User: The target is acylphosphatase from Hyphomicrobiales: MAQASNAREQMILRGEFSAGSFVPWIEAYAHKLGLTGIIQKADSGRIELQLEGPPELVDAMEVGCLLGPIDIWVETIERTPDTEPPQHRV

The starting nanobody is: EVQLVESGGGLVQPGGSLRLSCAASGFTFSDYWMSWVRQAPGKGLEWIGRIYTDGSTVYNPSLKSLVTISRDNSKNTLYLQMNSLRAEDTATYYCAKLDLNGYFSGDPKLAYEYWGQGTTVTVSS

Co-folded model of the target and the binder:
């Protein structure tokens, strides 16, 4: 049985937002797309994500973040292929 | 060892205000998102809100007009300011720390939460 390979990528989002204004939206949207991952860092104007899932849905996540919720502004998104999977904890 | 100690509870009249504190130790407080939850007598846990490492907040919509969460990273202390208190706000209030800040997946995951012993607020005339 063939399975589509997942992409693993880091995304660094920069802009005018706070963690509270953006993180809940990111969590909800990633869940809706069926992506998994970790928010490694979330500060004013900077969020670092590791994402895993179908490449088309990782692309959709980037587009969604650029549009984002109304009360935030994303200036840049940097994507980097991640050769290590997200760490999991019990 | 992670320790969270809530304080500042007590008896307050309806319409009054109260500020709760949560002293944290055993971890790098400034690196973690923190939450407040409460449990009224005979009821389940109710989430109040979360504060992120940059100081921004998200609240339970039903409580957002009554509460303000803040933190002082230099004192390893989390705060809950409550205003316009009502009898239904009578509860034991707990602060909580997630073991992982922003882990997410398609299915819910068990997240470790570390809890304090709680501080009791009674709103009564």

All structures and binding outcomes here are computed predictions, not measurements.

Numbering each chain sequentially, what happens when the binder's Val58 goes to Ser and Asp99 to Tyr?

Reply: The predicted effect is positive, and this variant becomes the baseline. In CDR2, Val58 rests against the target's Gly20 and Pro24, which Ser only grazes. In CDR3, Asp99 has no lasting partner, whereas Tyr reaches the target's Val90. Binder Asp54 also stops packing against target Ala19. The new aromatic contact may outweigh these losses, but neither change is tested alone.

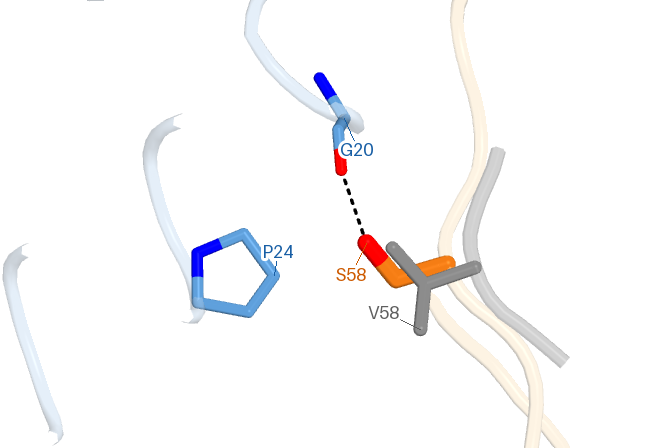
Val58 to Ser, with the old side chain gray, the new one orange, and target Gly20 and Pro24 blue. In every panel, a dashed line is a polar contact in that particular model; only those that persist from model to model count as bonds in the text.

User: What about Arg50 to Asn with Ser58 to Phe?

Reply: This variant is predicted to bind far worse. Arg50 in CDR2 forms a salt bridge with Glu27 on a target helix, which short, neutral Asn cannot reproduce. Phe might also crowd the target's Gly20 and Pro24, though no reliable pose emerges to show it.

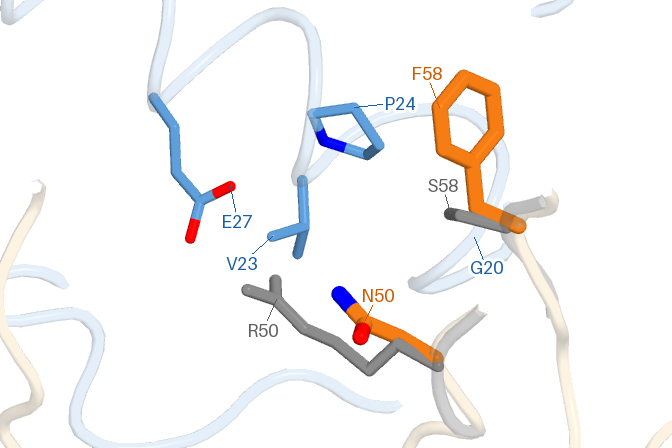
Arg50 to Asn and Ser58 to Phe, overlaid on the baseline pose near target Gly20, Pro24 and Glu27.

User: And Tyr52 to Arg?

Reply: That brings a large predicted loss. The CDR2 tyrosine lies against the target's Ala19, Gly20 and Val23. The variant cannot be placed with confidence, but a flexible, charged side chain probably suits this nonpolar patch poorly.

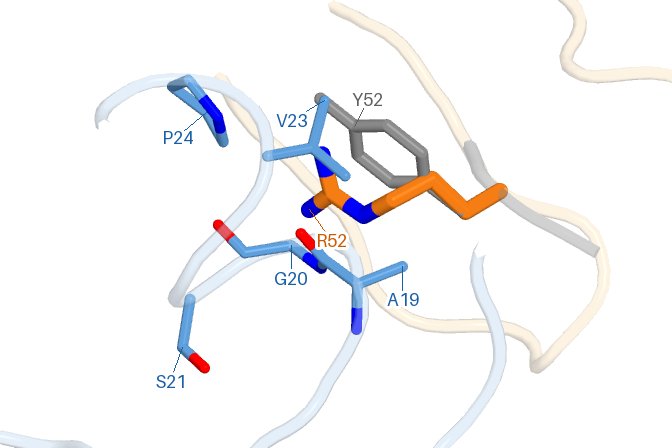
Tyr52 to Arg, overlaid on the baseline pose beside target Ala19, Gly20 and Val23.

User: How does Arg50 to Met with Phe104 to Ile fare?

Reply: It is predicted to impair binding severely, leaving the pose uncertain. In the baseline, Phe104 of CDR3 nestles among the target's Ala30, Leu35 through Ile39, and Leu51, with a backbone hydrogen bond to Gly37. Ile may fill that space less fully, while Met lacks the charge for the salt bridge.

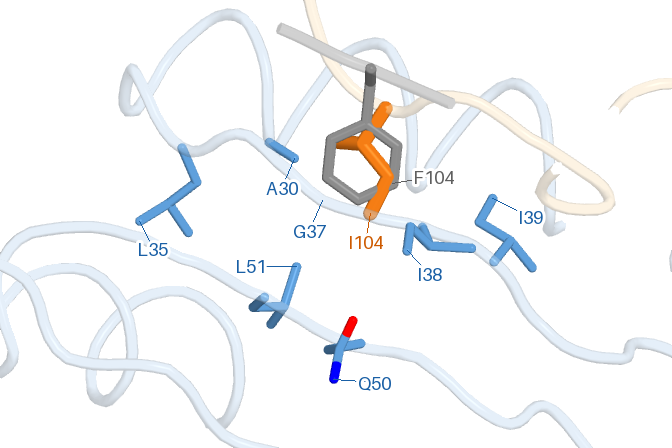
Phe104 to Ile among target Ala30, Gly37, Ile39 and Leu51.

User: Suppose Arg50 goes to Asn and Phe104 to Leu?

Reply: The result is expected to be a much weaker binder, with no dependable pose. Leu stays hydrophobic but lacks the broad ring, and the charge facing target Glu27 disappears again. The two effects cannot be separated.

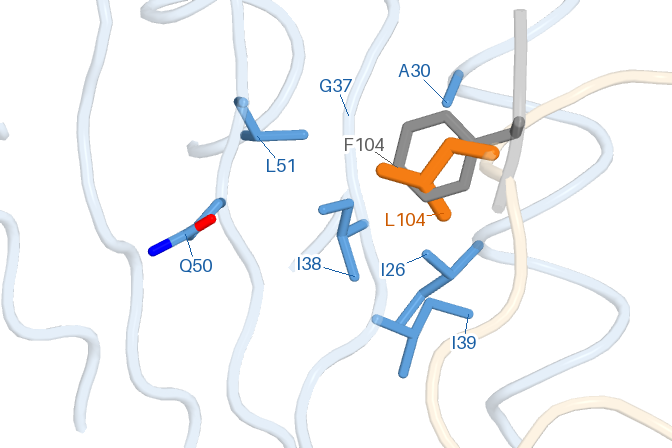
Phe104 to Leu among target Ile26, Ala30, Ile39 and Leu51.

User: What do Tyr52 to Phe and Asp54 to Leu do?

Reply: Their predicted effect is strongly negative. Asp54 in CDR2 hydrogen-bonds to the target backbone at Ala19 and Ser44, which a Leu side chain cannot do. Since Phe keeps the ring, Leu seems the likelier cause, but the changes come together and the pose is unresolved.

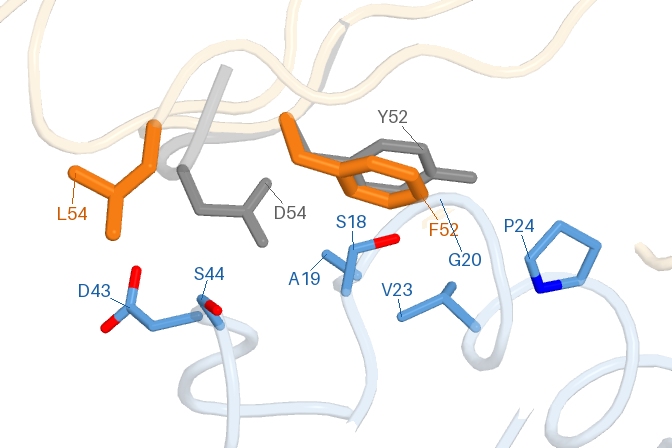
Tyr52 to Phe and Asp54 to Leu, overlaid on the baseline pose near target Ala19, Val23, Asp43 and Ser44.

User: How about Ser56 to His and Tyr99 to Glu?

Reply: The pair is predicted to bind much worse and has no trustworthy placement. Ser56 in CDR2 hydrogen-bonds to the target backbone at Ala19 and Gly20, where His may be too bulky. Glu, meanwhile, puts a charge where Tyr meets the target's nonpolar Val90.

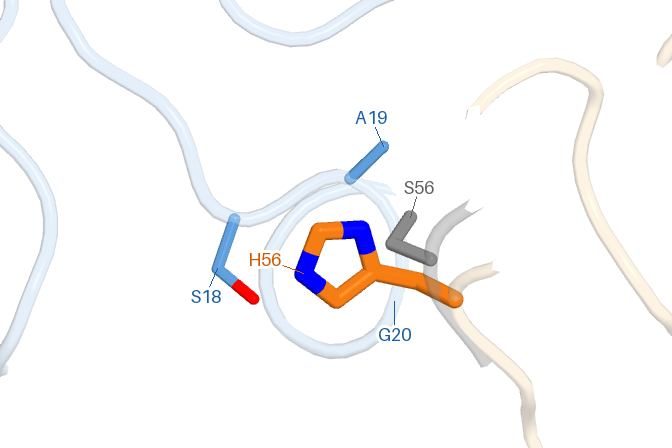
Ser56 to His beside target Ser18, Ala19 and Gly20.

User: What follows from Gly102 to His and Ser105 to Pro?

Reply: They give a predicted gain, and both CDR3 changes enter the baseline. His keeps the backbone hydrogen bond to target Ile39 and adds packing against it. Pro sits against target Thr36, as Ser does, and the binder's Asn101 and Tyr103 pick up contact with target Ile38. Replacing Gly and adding Pro may both steady the loop along this strand.

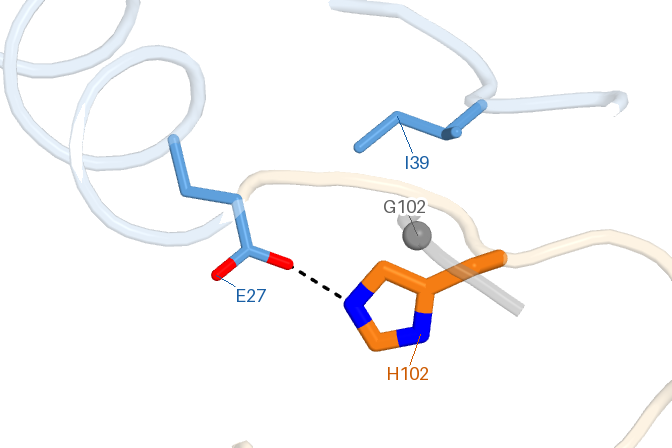
Gly102 to His with target Glu27 and Ile39.

User: And Asn101 to Tyr?

Reply: Predicted binding is essentially unchanged, so the baseline keeps Asn. Tyr retains the contact with target Ile38 and also reaches Gln40, but the extra contact brings no evident benefit.

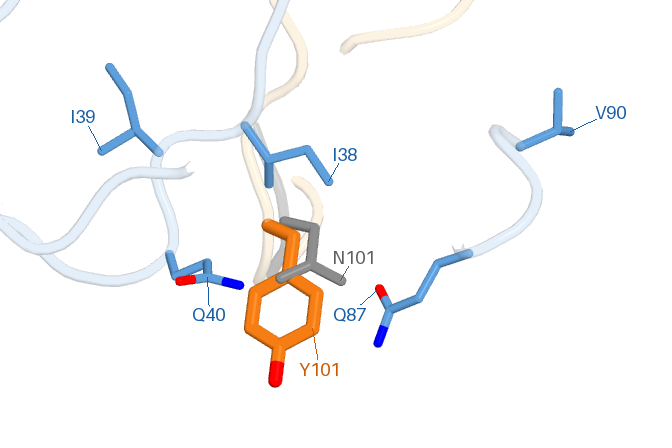
Asn101 to Tyr near target Ile38, Gln40 and Val90.

User: What if Trp33 goes to Ser and Phe104 to Ser?

Reply: A large loss is predicted, with no convincing pose. Trp33 in CDR1 covers the target's Val23 and Ile39, while Phe104 occupies the site around target Ala30 and Leu51. Small, polar serines would presumably bury far less of either hydrophobic surface.

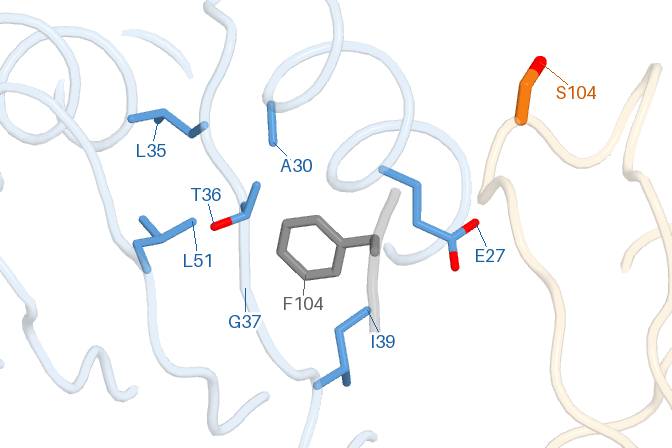
Phe104 to Ser, overlaid on the baseline pose among target Ala30, Gly37, Ile39 and Leu51.

User: How do Tyr52 to Met and Tyr99 to Val compare with the baseline?

Reply: They are predicted to impair binding greatly, and the placement is unreliable. Tyr99 has no persistent target contact in this baseline, so suspicion falls on losing the Tyr52 ring from target Ala19, Gly20 and Val23. Val could still affect the shape of CDR3.

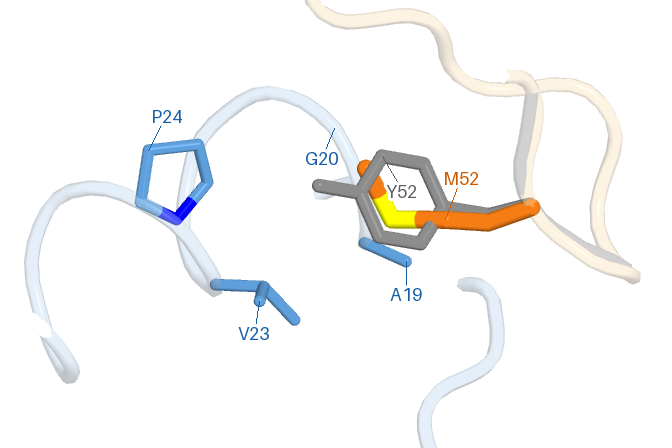
Tyr52 to Met, overlaid on the baseline pose beside target Ala19, Gly20 and Val23.

User: What about Ser56 to Asp?

Reply: This is expected to be a far weaker binder. Asp keeps the hydrogen bond to the target's Gly20 backbone and adds one to Ser18, and binder Ser58 also bonds to target Gly20. However, binder Thr53 loses its bond to target Ala42, and binder Asp54 loses both its bond to target Ala19 and its packing against Ser44. A second carboxylate so near Asp54 may unsettle the loop.

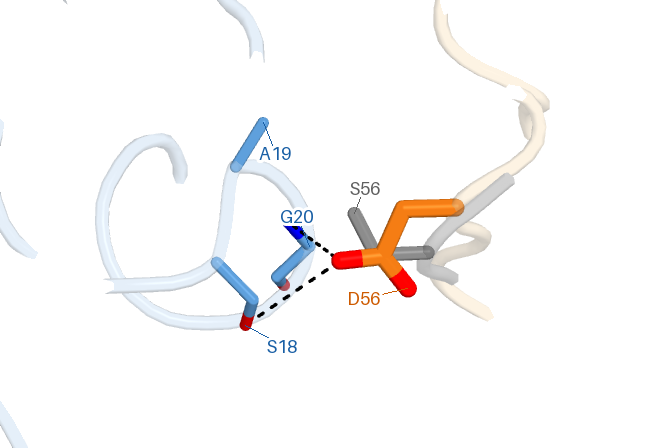
Ser56 to Asp beside target Ser18, Ala19 and Gly20.

User: And Asn101 to Tyr together with His102 to Tyr?

Reply: The predicted effect is sharply negative. Because Tyr101 alone is about neutral, this points to Tyr102 or the combination. The larger ring may not fit where His meets target Ile39, although the pose is too uncertain to tell.

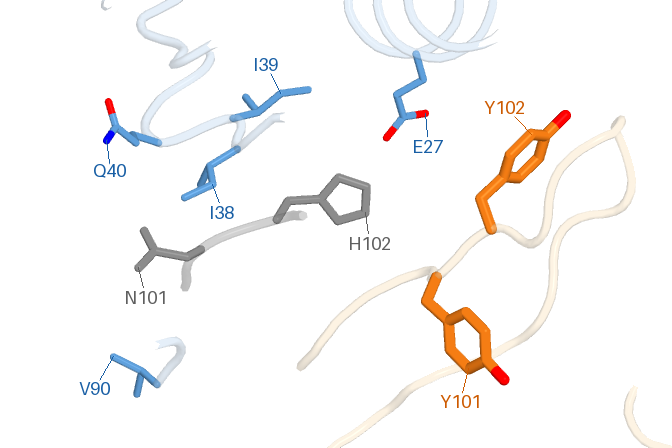
Asn101 to Tyr and His102 to Tyr, overlaid on the baseline pose near target Ile38, Ile39 and Gln40.

User: What does Ala111 to Asp do?

Reply: It is predicted to improve binding and joins the baseline. Ala111 in CDR3 has no stable partner, but Asp forms a salt bridge with Arg89 at the target's C-terminus. Binder Tyr99 now lies against target Arg89 and Val90, and binder Leu100 makes a backbone hydrogen bond with that valine. The charge pair plausibly holds the tail against the loop.

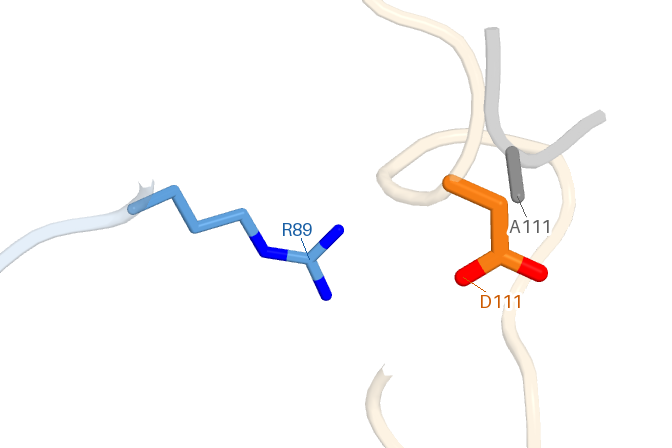
Ala111 to Asp with target Arg89.

User: How does Leu100 to Trp fare?

Reply: It is predicted to bind worse. Leu both touches target Val90 and bonds to its backbone, whereas Trp only brushes target Ile39 and Gln40. The binder also loses Asn101's contact with that valine and the links from Leu110 and Asp111 to target Arg89. The bulky ring probably displaces the tail.

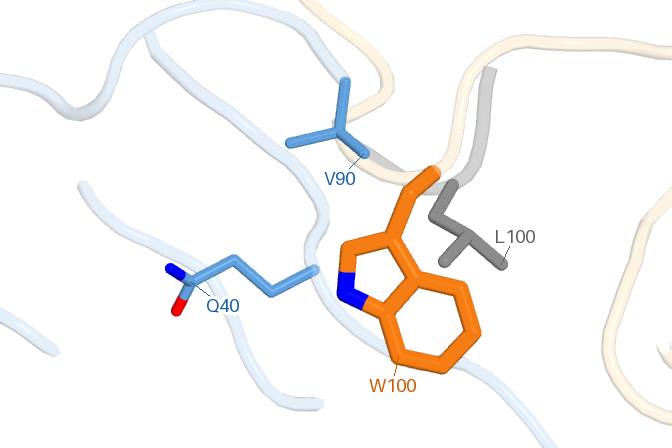
Leu100 to Trp near target Gln40 and Val90.

User: And Arg50 to Lys?

Reply: That is a predicted loss. Lys keeps the charge but not the salt bridge to target Glu27, which binder Phe104 now touches. Arg's longer reach and forked tip seem to matter. The binder's Asn101 and Leu110 also lose their contacts with the target's tail, for no obvious reason.

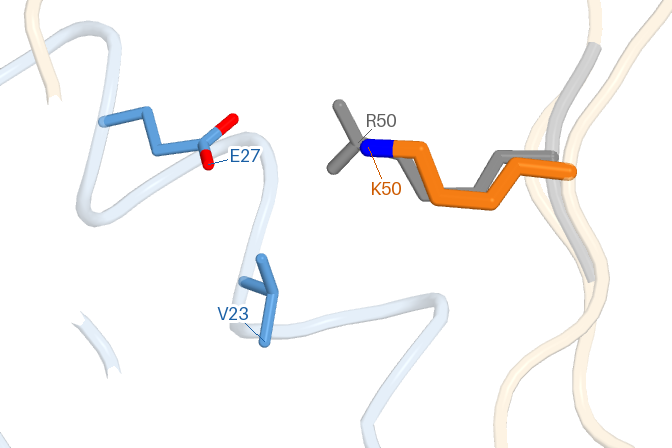
Arg50 to Lys near target Val23 and Glu27.

User: Which design ranks best overall?

Reply: The best carries Val58 to Ser, Asp99 to Tyr, Gly102 to His, Ser105 to Pro and Ala111 to Asp. It has a confidently modelled interface and is predicted to bind far better than the start. Its sequence is: EVQLVESGGGLVQPGGSLRLSCAASGFTFSDYWMSWVRQAPGKGLEWIGRIYTDGSTSYNPSLKSLVTISRDNSKNTLYLQMNSLRAEDTATYYCAKLYLNHYFPGDPKLDYEYWGQGTTVTVSS

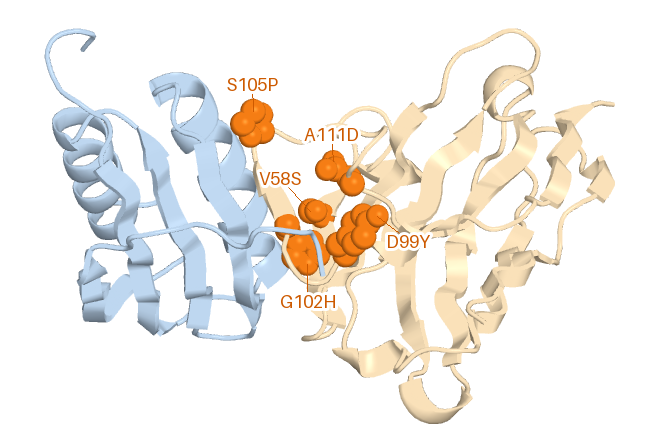
The whole final complex, with the target pale blue, the binder pale orange, and side chains that differ from the start as orange spheres.

User: What does this target want from a binder?

Reply: The predictions favor aromatic rings on its nonpolar patches: binder Trp33 against target Val23 and Ile39, Tyr52 against the helix around target Gly20, and Phe104 by target Ala30 and Leu51. Of these, only Tyr52 is tested alone. They also favor Arg50 opposite target Glu27, Asp111 opposite target Arg89, and the binder's compact, polar Thr53, Asp54 and Ser56 bonding to the target backbone. In CDR3, His102 and Pro105 are favored as a pair along the target strand, with Tyr99 and Leu100 beside the tail.

They argue against replacing Arg50, even with Lys, removing the rings at binder positions 33, 52 and 104, or introducing Asp at 56, Trp at 100 or tyrosines at both 101 and 102. Added contacts appear to help most when the existing hydrogen bonds and salt bridges survive.